The starting design is an antibody Fv that sits across strands and helices of an anti-anti-sigma factor from Paenibacillus. Its heavy chain (HC) supplies most of the interface, with support from the light chain (LC).

Target: MHLQVETVFEESEYTIMLKGLVDYSTIDQFSFHPPEQTSQITLDLSEVEFIDSTGIGTILSVIHYAGERQIGVEFEGLNDATQELFETLGVFKIMEALLRERC

Starting design: VH: QVQLQQSGPGLVKPSQTLSLTCGISGDSISNILYAWNWLRQSPSRGLEWLGRTYYLSEWRNDYAVSMKSRITINPDTSRNQFSLQLNSVTPEDTAVYYCARLKRQWFAAGGGRIDVWGRGTLVTVSS VL: QSVLTQPPSASGTPGQRVTISCSGSSSIIERTEVNWYQQVPGKPPKLLIYYDNRRASGVSDRFSGSKSGTSASLAISGLQSEDEADYYCEAYDSSLGEIVFGGGTKLTVL

Backbone model:
């Protein structure tokens, strides 16, 4: 019943692998400190067992960081349940709005 | 592993409609991380992107400007496949046609990369 | 007439390094990211390099990509006979909403 956060930085790509529970009970275990030279962030959700709206809020903070700095973002392992939660909370609409505002 | 299986006739007469289908195995066509593309390749024009379909809150299409008047790309979620229809073909539409999956990227201007290709289907437009 | 310009051919001897250029307008090459595809005769294209300089999964570190200004380059070091193929650059034209390809470069290993 834990969150494991593994990060890899290689050739300006910062990969964040989330494993286990991403929710109100585990969110204090999440930290996000990309190097200054980061040009790509990859969020790997393939090992996420459960995520709630608090967990989505943490993902949105990463998205805001990237959007403010025009750092490319990809996702890995977005299962159907997580995709549905992203759509319900408007995650991709927020991402599109951030892109338009920075033009 | 994601695989793309193309099907459709290899011979089409001038003025008719070219129709191809691409089946997807190993992923859902509704996966919002991806876009589903049609391309073609000929000796005279090389590799050309024709258009794509993808889901983002709703189904959307992007078409190459040169193709807009003749092309339709449709998803079929119940069969996990997508189609190409190209109307009013001429011999200049003779090419190898590919379906392909694009992995999406946000906030960078490039918009992604084509990471899976179908095997290709030669379509000859001839009387 | 391709938006992206590549030399039509390139050649090298086994063990050598070869580079393939891809040039275009600043609105495309400088503002967007360049992808590279390898096409062995009789097969579909295969993603080789993406986002200017990242190798696709399973691609040898002999392949590298770079970009400077309005020009992108694919470099192949330690040239081998199986590298003989066509190579295409690709970029996104955000003003038209289109994916565009270079004309391709036929690499011959002498």
């Amino acid at each position: 019943m834990h969150l494991q956060v593994e990060t890899v930085f290689e050739e300006s790509e910062y990969t964040i692998m989330l494993k286990g529970l991403v929710d109100y009970s585990t969110i204090d275990q999440f930290s996000f400190h990309p190097p200054e030279q980061t040009s790509q962030i990859t969020l790997d959700l393939s090992e996420v067992e459960f995520i709630d709206s608090t967990g989505i809020g943490t993902i949105l903070s990463v998205i805001h960081y990237a959007g403010e700095r025009q750092i490319g973002v990809e996702f890995e392992g977005l299962n159907d349940a997580t995709q549905e939660l992203f759509e319900t909370l408007g995650v991709f609409k927020i991402m599109e709005a951030l892109l338009r505002e920075r033009c | 592993q994601v695989q793309l299986q193309q099907s459709g006739p290899g011979l089409v007469k001038p003025s008719q409609t070219l129709s191809l289908t691409c089946g997807i195995s190993g992923d859902s066509i509704s996966n919002i991380l991806y876009a589903w593309n049609w391309l073609r390749q000929s000796p005279s024009r090389g590799l050309e992107w024709l258009g794509r379909t993808y889901y983002l809150s709703e189904w959307r299409n992007d078409y190459a400007v040169s193709m807009k008047s003749r092309i339709t790309i449709n998803p079929d979620t119940s069969r996990n496949q997508f189609s190409l229809q190209l109307n009013s073909v001429t011999p200049e539409d003779t090419a190898v046609y590919y379906c392909a999956r694009l992995k999406r990227q946000w906030f960078a201007a490039g918009g992604g990369r084509i990471d899976v290709w179908g095997r290709g289907t030669l379509v000859t437009v001839s009387s | 007439q391709s938006v992206l310009t590549q030399p039509p051919s390139a050649s090298g001897t086994p063990g050598q390094r070869v580079t393939i250029s891809c040039s275009g307008s600043s609105s495309i090459i400088e503002r967007t990211e360049v992808n590279w595809y390898q096409q062995v005769p009789g097969k579909p294209p295969k993603l080789l390099i993406y986002y200017d300089n990242r190798r696709a999964s399973g691609v040898s570190d002999r392949f590298s990509g770079s970009k400077s200004g309005t020009s992108a380059s694919l470099a192949i070091s330690g040239l081998q006979s199986e590298d003989e193929a066509d190579y295409y650059c690709e970029a996104y034209d955000s003003s038209l909403g289109e994916i565009v390809f270079g004309g391709g470069t036929k690499l011959t290993v002498l």

Numbering is sequential along each chain. In CDR-H3, HC Trp106 and Phe107 cover a hydrophobic patch around target Val73, Phe75 and Met95, while HC Lys103 and Arg113 pair with target Glu74. CDR-H1 rests against target Leu78 and Gln83, CDR-H2 against Phe92 and Glu96, and CDR-L2 beside Gln40. All structures and binding effects described here, however plausible, are computed rather than measured.

The first step, HC I32A, raises computed binding and becomes the current lead. Alanine gives up isoleucine's contact with target Leu78 but keeps the packing against Gln83 and Phe92 and the backbone hydrogen bond to Gln83. A small side chain may let the loop settle more easily against these helical residues.

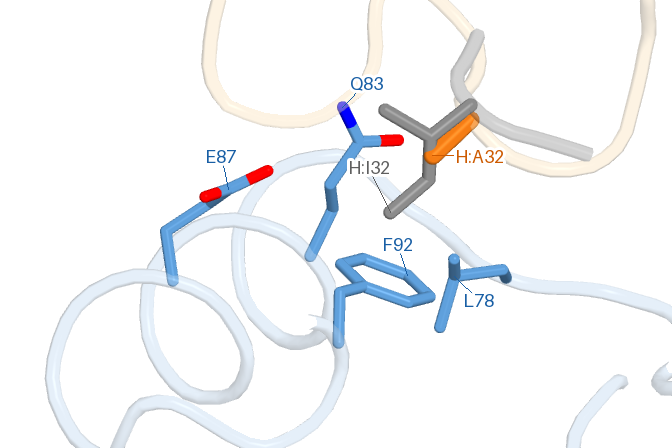
HC I32A is shown with target Leu78, Gln83, Glu87 and Phe92, with the old side chain in gray, the new one in orange and the target in blue. The close-ups each come from a single predicted structure, whose polar contacts are dashed; only those that persist from model to model count as bonds in the text.

With HC L33T/R113L, computed binding goes down sharply. In the lead, HC Leu33 lies against target Phe75, Glu76 and Leu78, and HC Arg113 forms a salt bridge with target Glu74. The variant cannot be placed reliably, so its contacts are unknown. Lost hydrophobic surface, lost charge or both could be responsible.

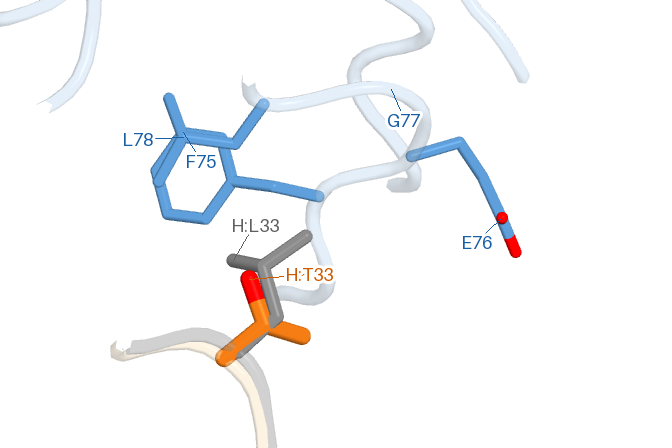
HC L33T is overlaid on the earlier design's pose, near target Phe75, Glu76 and Leu78.

HC N31S/W106F is predicted to bind more tightly, and both mutations are carried forward. HC residue 31 only grazes the target in either form. HC Phe106 keeps the main-chain hydrogen bond to target Val73 and the packing against Phe75, Phe92 and Met95, though it no longer packs against Val73. The smaller ring may fit better, but its effect cannot be separated from the serine's.

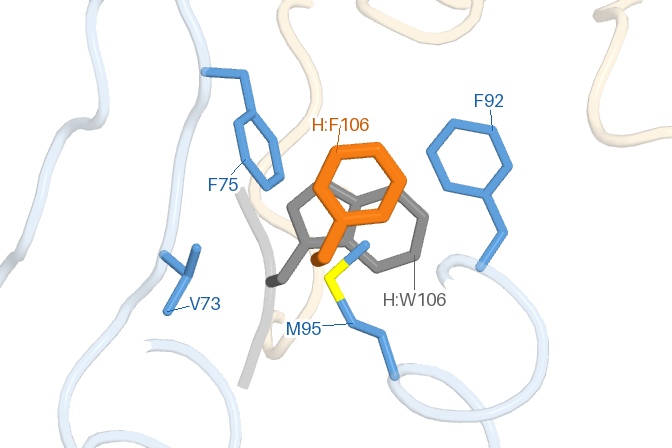
HC W106F is shown among target Val73, Phe75, Phe92 and Met95.

Adding a hydroxyl through HC F106Y lowers computed binding. Tyrosine retains phenylalanine's contacts and also packs against target Val73, while LC Arg54 loses a hydrogen bond to the backbone of target Glu11. A plausible cost is placing a polar group among hydrophobic side chains.

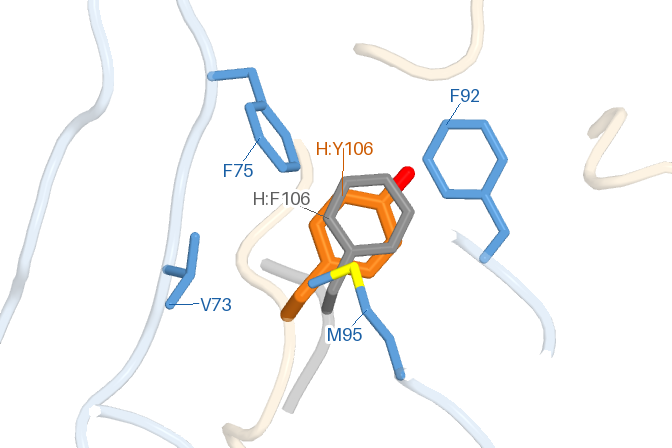
HC F106Y is shown with target Val73, Phe75, Phe92 and Met95.

The HC Q105Y variant is predicted to bind more weakly. Glutamine rests on target Gly72 and Glu74; tyrosine also reaches Gln40 and Val73 and hydrogen-bonds to the Ser39 backbone. HC Lys103, LC Tyr51 and LC Arg54 gain contacts too, so the contacts do not explain the decline.

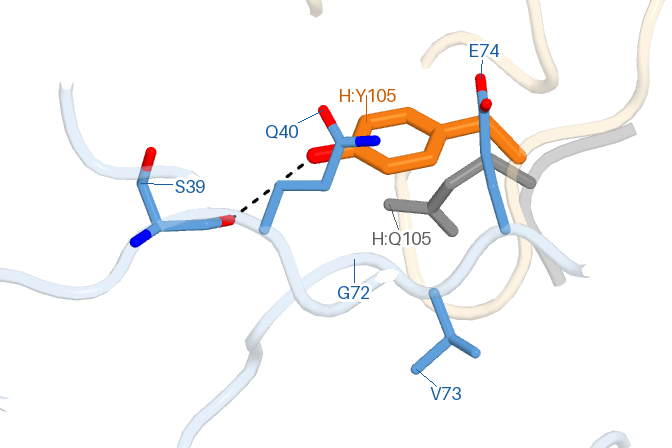
HC Q105Y is shown beside target Ser39, Gln40, Gly72, Val73 and Glu74.

HC F106L/F107Y brings a large drop in computed binding. HC Leu106 keeps the main-chain bond but trades target Phe75 and Phe92 for Ile63 and Val73. HC Tyr107 hydrogen-bonds to the backbone of target Ile63 and leaves Met95, Leu99 and Arg102, while HC Gln105 comes away from target Glu74. Lost aromatic packing and added polarity in the patch are both possible causes.

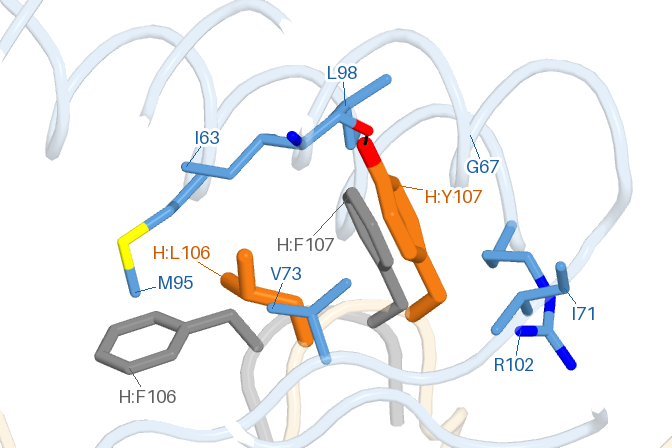
HC F106L/F107Y is shown with target residues including Ile63, Val73, Met95 and Leu98.

For HC S31K/L56N, predicted binding is much weaker. HC Lys31 now rests on target Gln83, and HC Ala32 stops packing there. HC Asn56 exchanges leucine's hydrophobic contact with target Phe92 for a hydrogen bond to Glu96, which may be poor compensation because water competes for polar groups. The LC also loses polar links to target Ser39 and Glu11.

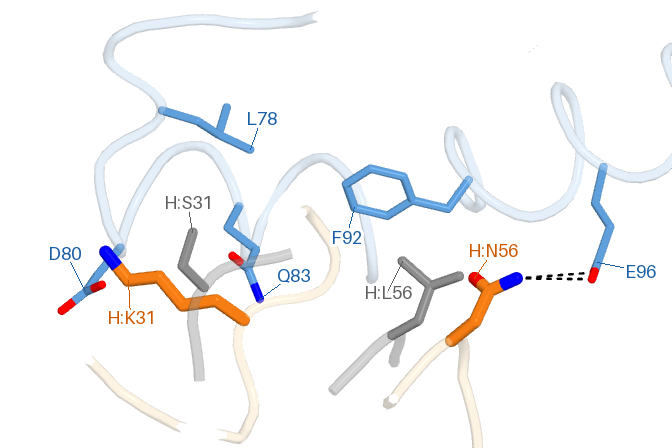
HC S31K/L56N is shown with target Leu78, Asp80, Gln83, Phe92 and Glu96.

Computed binding goes down with HC R104L. Arginine only brushes target Glu74, and leucine makes similarly faint contact with Val73 and Glu74. Direct contacts explain little, although removing a positive charge near an acidic strand could weaken longer-range attraction.

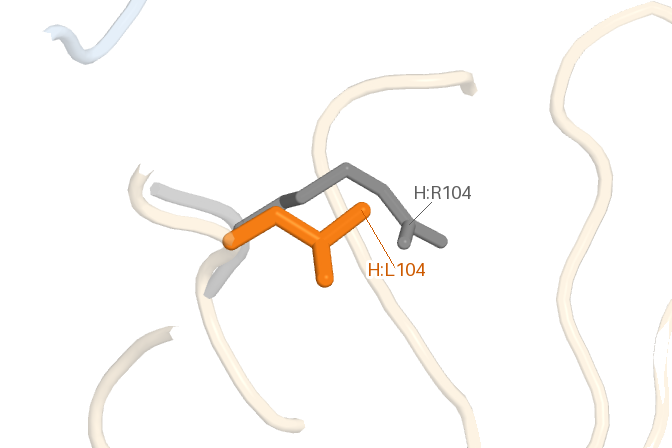
HC R104L is shown with no target residue close enough to be drawn.

HC Y55R/F107G leaves computed binding about level, and the current lead stays. HC Arg55 forms a salt bridge with target Glu87, which tyrosine hardly reached. HC Gly107 gives up phenylalanine's broad packing, including target Ala66, Val73, Met95 and Leu98. The pair thus tolerates losing the ring, though this step alone cannot assign each mutation its share.

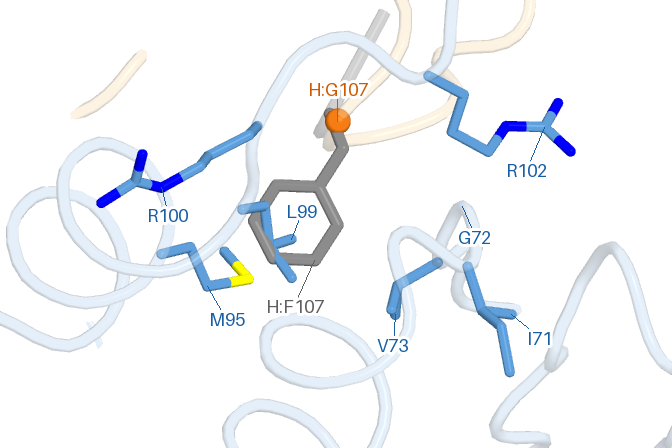
HC F107G is shown near target Val73, Met95, Leu99 and Arg102.

The next step, HC L33R, weakens predicted binding. Arginine preserves the packing against target Phe75 and Leu78 and adds a salt bridge to Glu76. The ion pair may not repay the cost of drawing a charge out of water beside hydrophobic residues.

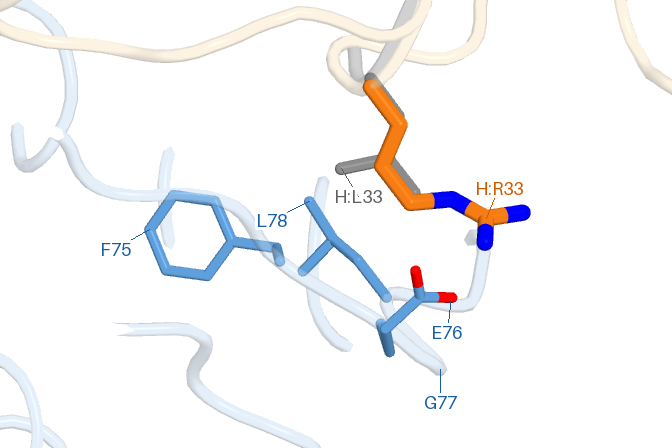
HC L33R is shown with target Phe75, Glu76, Gly77 and Leu78.

HC Y55T/F107P is predicted to bind far more weakly. HC Thr55 makes no lasting contact where tyrosine made only a marginal one. HC Pro107 still meets target Leu98, Leu99 and Arg102 but loses Ala66, Gly67, Val73 and Met95. Since the glycine variant tolerates losing even more packing, proline's constrained backbone or the threonine may be the cause.

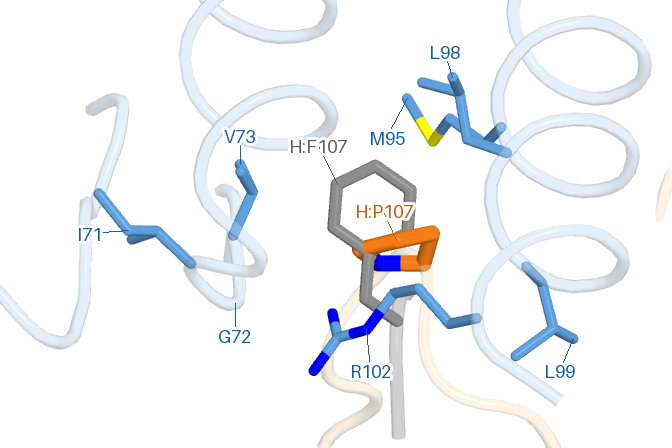
HC F107P is shown near target Val73, Met95, Leu98, Leu99 and Arg102.

On its own, HC Y55R sends computed binding down. Arginine now only skims target Glu87, without a salt bridge. HC Ser57 gains a hydrogen bond to target Glu96, but HC Phe106 loses target Phe92 and LC Arg55 loses its pairing with target Glu11. Comparison with HC Y55R/F107G suggests that removing the Phe107 ring helps in that background.

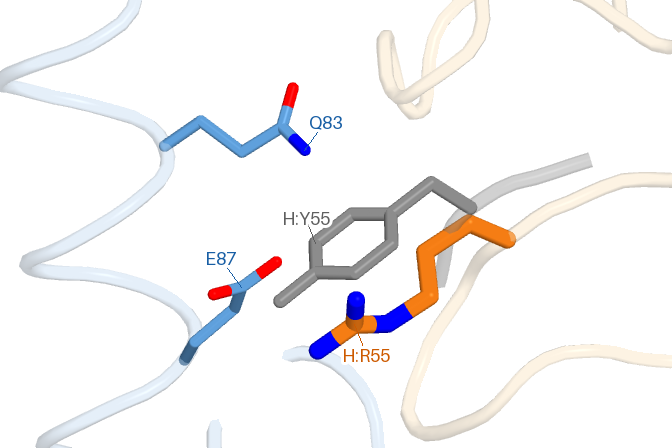
HC Y55R is shown with target Gln83 and Glu87.

HC S30R makes little difference to computed binding and is not kept. Both residues hydrogen-bond to target Gln83 through their backbone, which probably explains why the side chain matters so little.

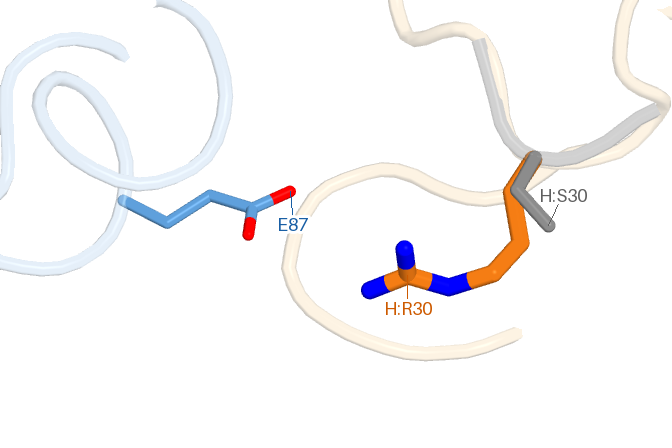
HC S30R is shown near target Glu87.

With HC F107L, computed binding goes up, and the variant becomes the current lead. Leucine keeps target Ala66, Val73, Met95 and Leu98, adds Ile63, and stops packing against Gly67, Leu99 and Arg102. Its backbone now hydrogen-bonds to target Arg102, and LC Tyr51 gains packing against target Gln40. A compact, branched side chain appears to suit this patch better than a flat ring.

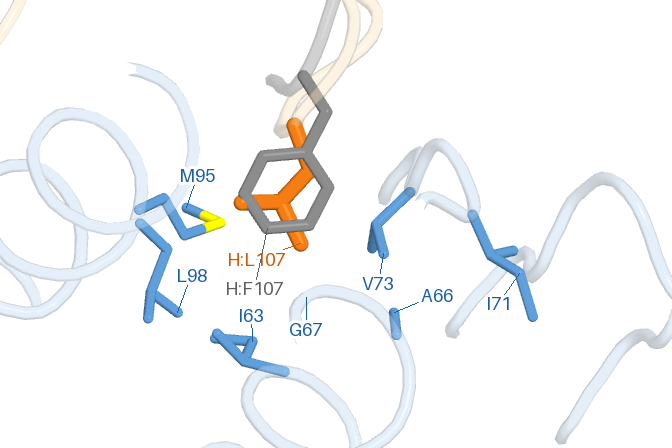
HC F107L is shown among target Ile63, Ala66, Val73, Met95 and Leu98.

HC F106Y/L107R cuts computed binding steeply. HC Tyr106 retains only target Met95 and loses the main-chain bond to Val73. HC Arg107 leaves the hydrophobic patch, bonding instead to the backbone of target Ser39 and Glu101. HC Arg60 and Gln105 also lose contacts. The fall exceeds that seen earlier for HC F106Y alone, suggesting that the added charge helps to unseat the loop.

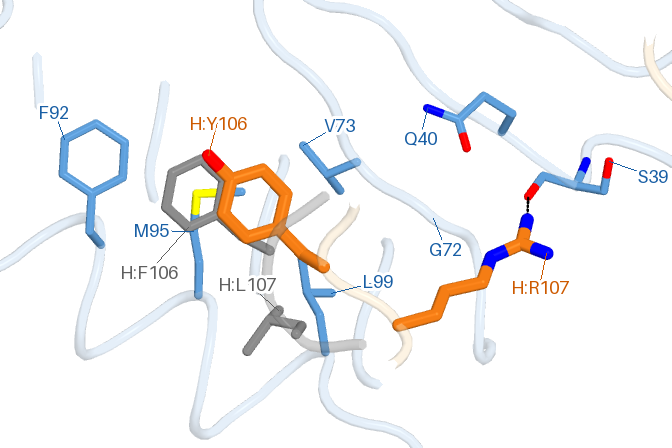
HC F106Y/L107R is shown with the old binder overlaid on the new pose, near target Ser39, Val73, Phe92 and Met95.

Computed binding is essentially unchanged by HC A32G, so alanine stays. Glycine keeps the backbone hydrogen bond to target Gln83 but loses the packing against Gln83 and Phe92, and LC Arg54 loses a salt bridge to target Glu13. Small size and the backbone bond seem to matter more here than side-chain packing.

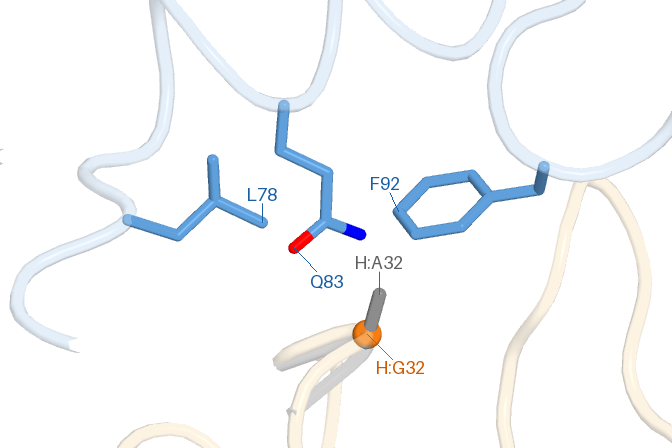
HC A32G is shown with target Leu78, Gln83 and Phe92.

The best design overall carries HC N31S/I32A/W106F/F107L and an unchanged LC. It is predicted to bind much more tightly than the start, with a confidently modelled interface.

Final design: VH: QVQLQQSGPGLVKPSQTLSLTCGISGDSISSALYAWNWLRQSPSRGLEWLGRTYYLSEWRNDYAVSMKSRITINPDTSRNQFSLQLNSVTPEDTAVYYCARLKRQFLAAGGGRIDVWGRGTLVTVSS VL: QSVLTQPPSASGTPGQRVTISCSGSSSIIERTEVNWYQQVPGKPPKLLIYYDNRRASGVSDRFSGSKSGTSASLAISGLQSEDEADYYCEAYDSSLGEIVFGGGTKLTVL

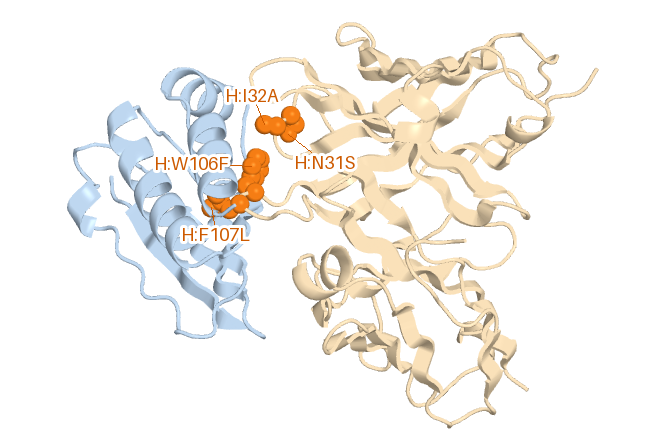
The final complex is shown with the target in pale blue, the binder in pale orange and the side chains that differ from the start as orange spheres.

The predictions favor a binder that lays the CDR-H3 backbone against target Val73 and covers the neighbouring hydrophobic patch with moderately sized nonpolar side chains. Phenylalanine at HC 106 meets target Phe75, Phe92 and Met95, and leucine at HC 107 meets target Ile63, Ala66 and Leu98. Around them, the favored residues are alanine or glycine at HC 32 and leucines at HC 33 and 56.

Positive charge suits the acidic rim, where HC Lys103 and Arg113 pair with target Glu74, HC Lys103 also with Glu76, HC Arg60 with Glu96, and LC Arg54 with Glu13. The predictions also favor keeping HC Tyr55, Arg104 and Gln105. They disfavor hydroxyls or charges at the hydrophobic positions, and possibly proline at HC 107. An extra hydrogen bond or salt bridge is not enough to justify a mutation, since several variants gain one while computed binding goes down.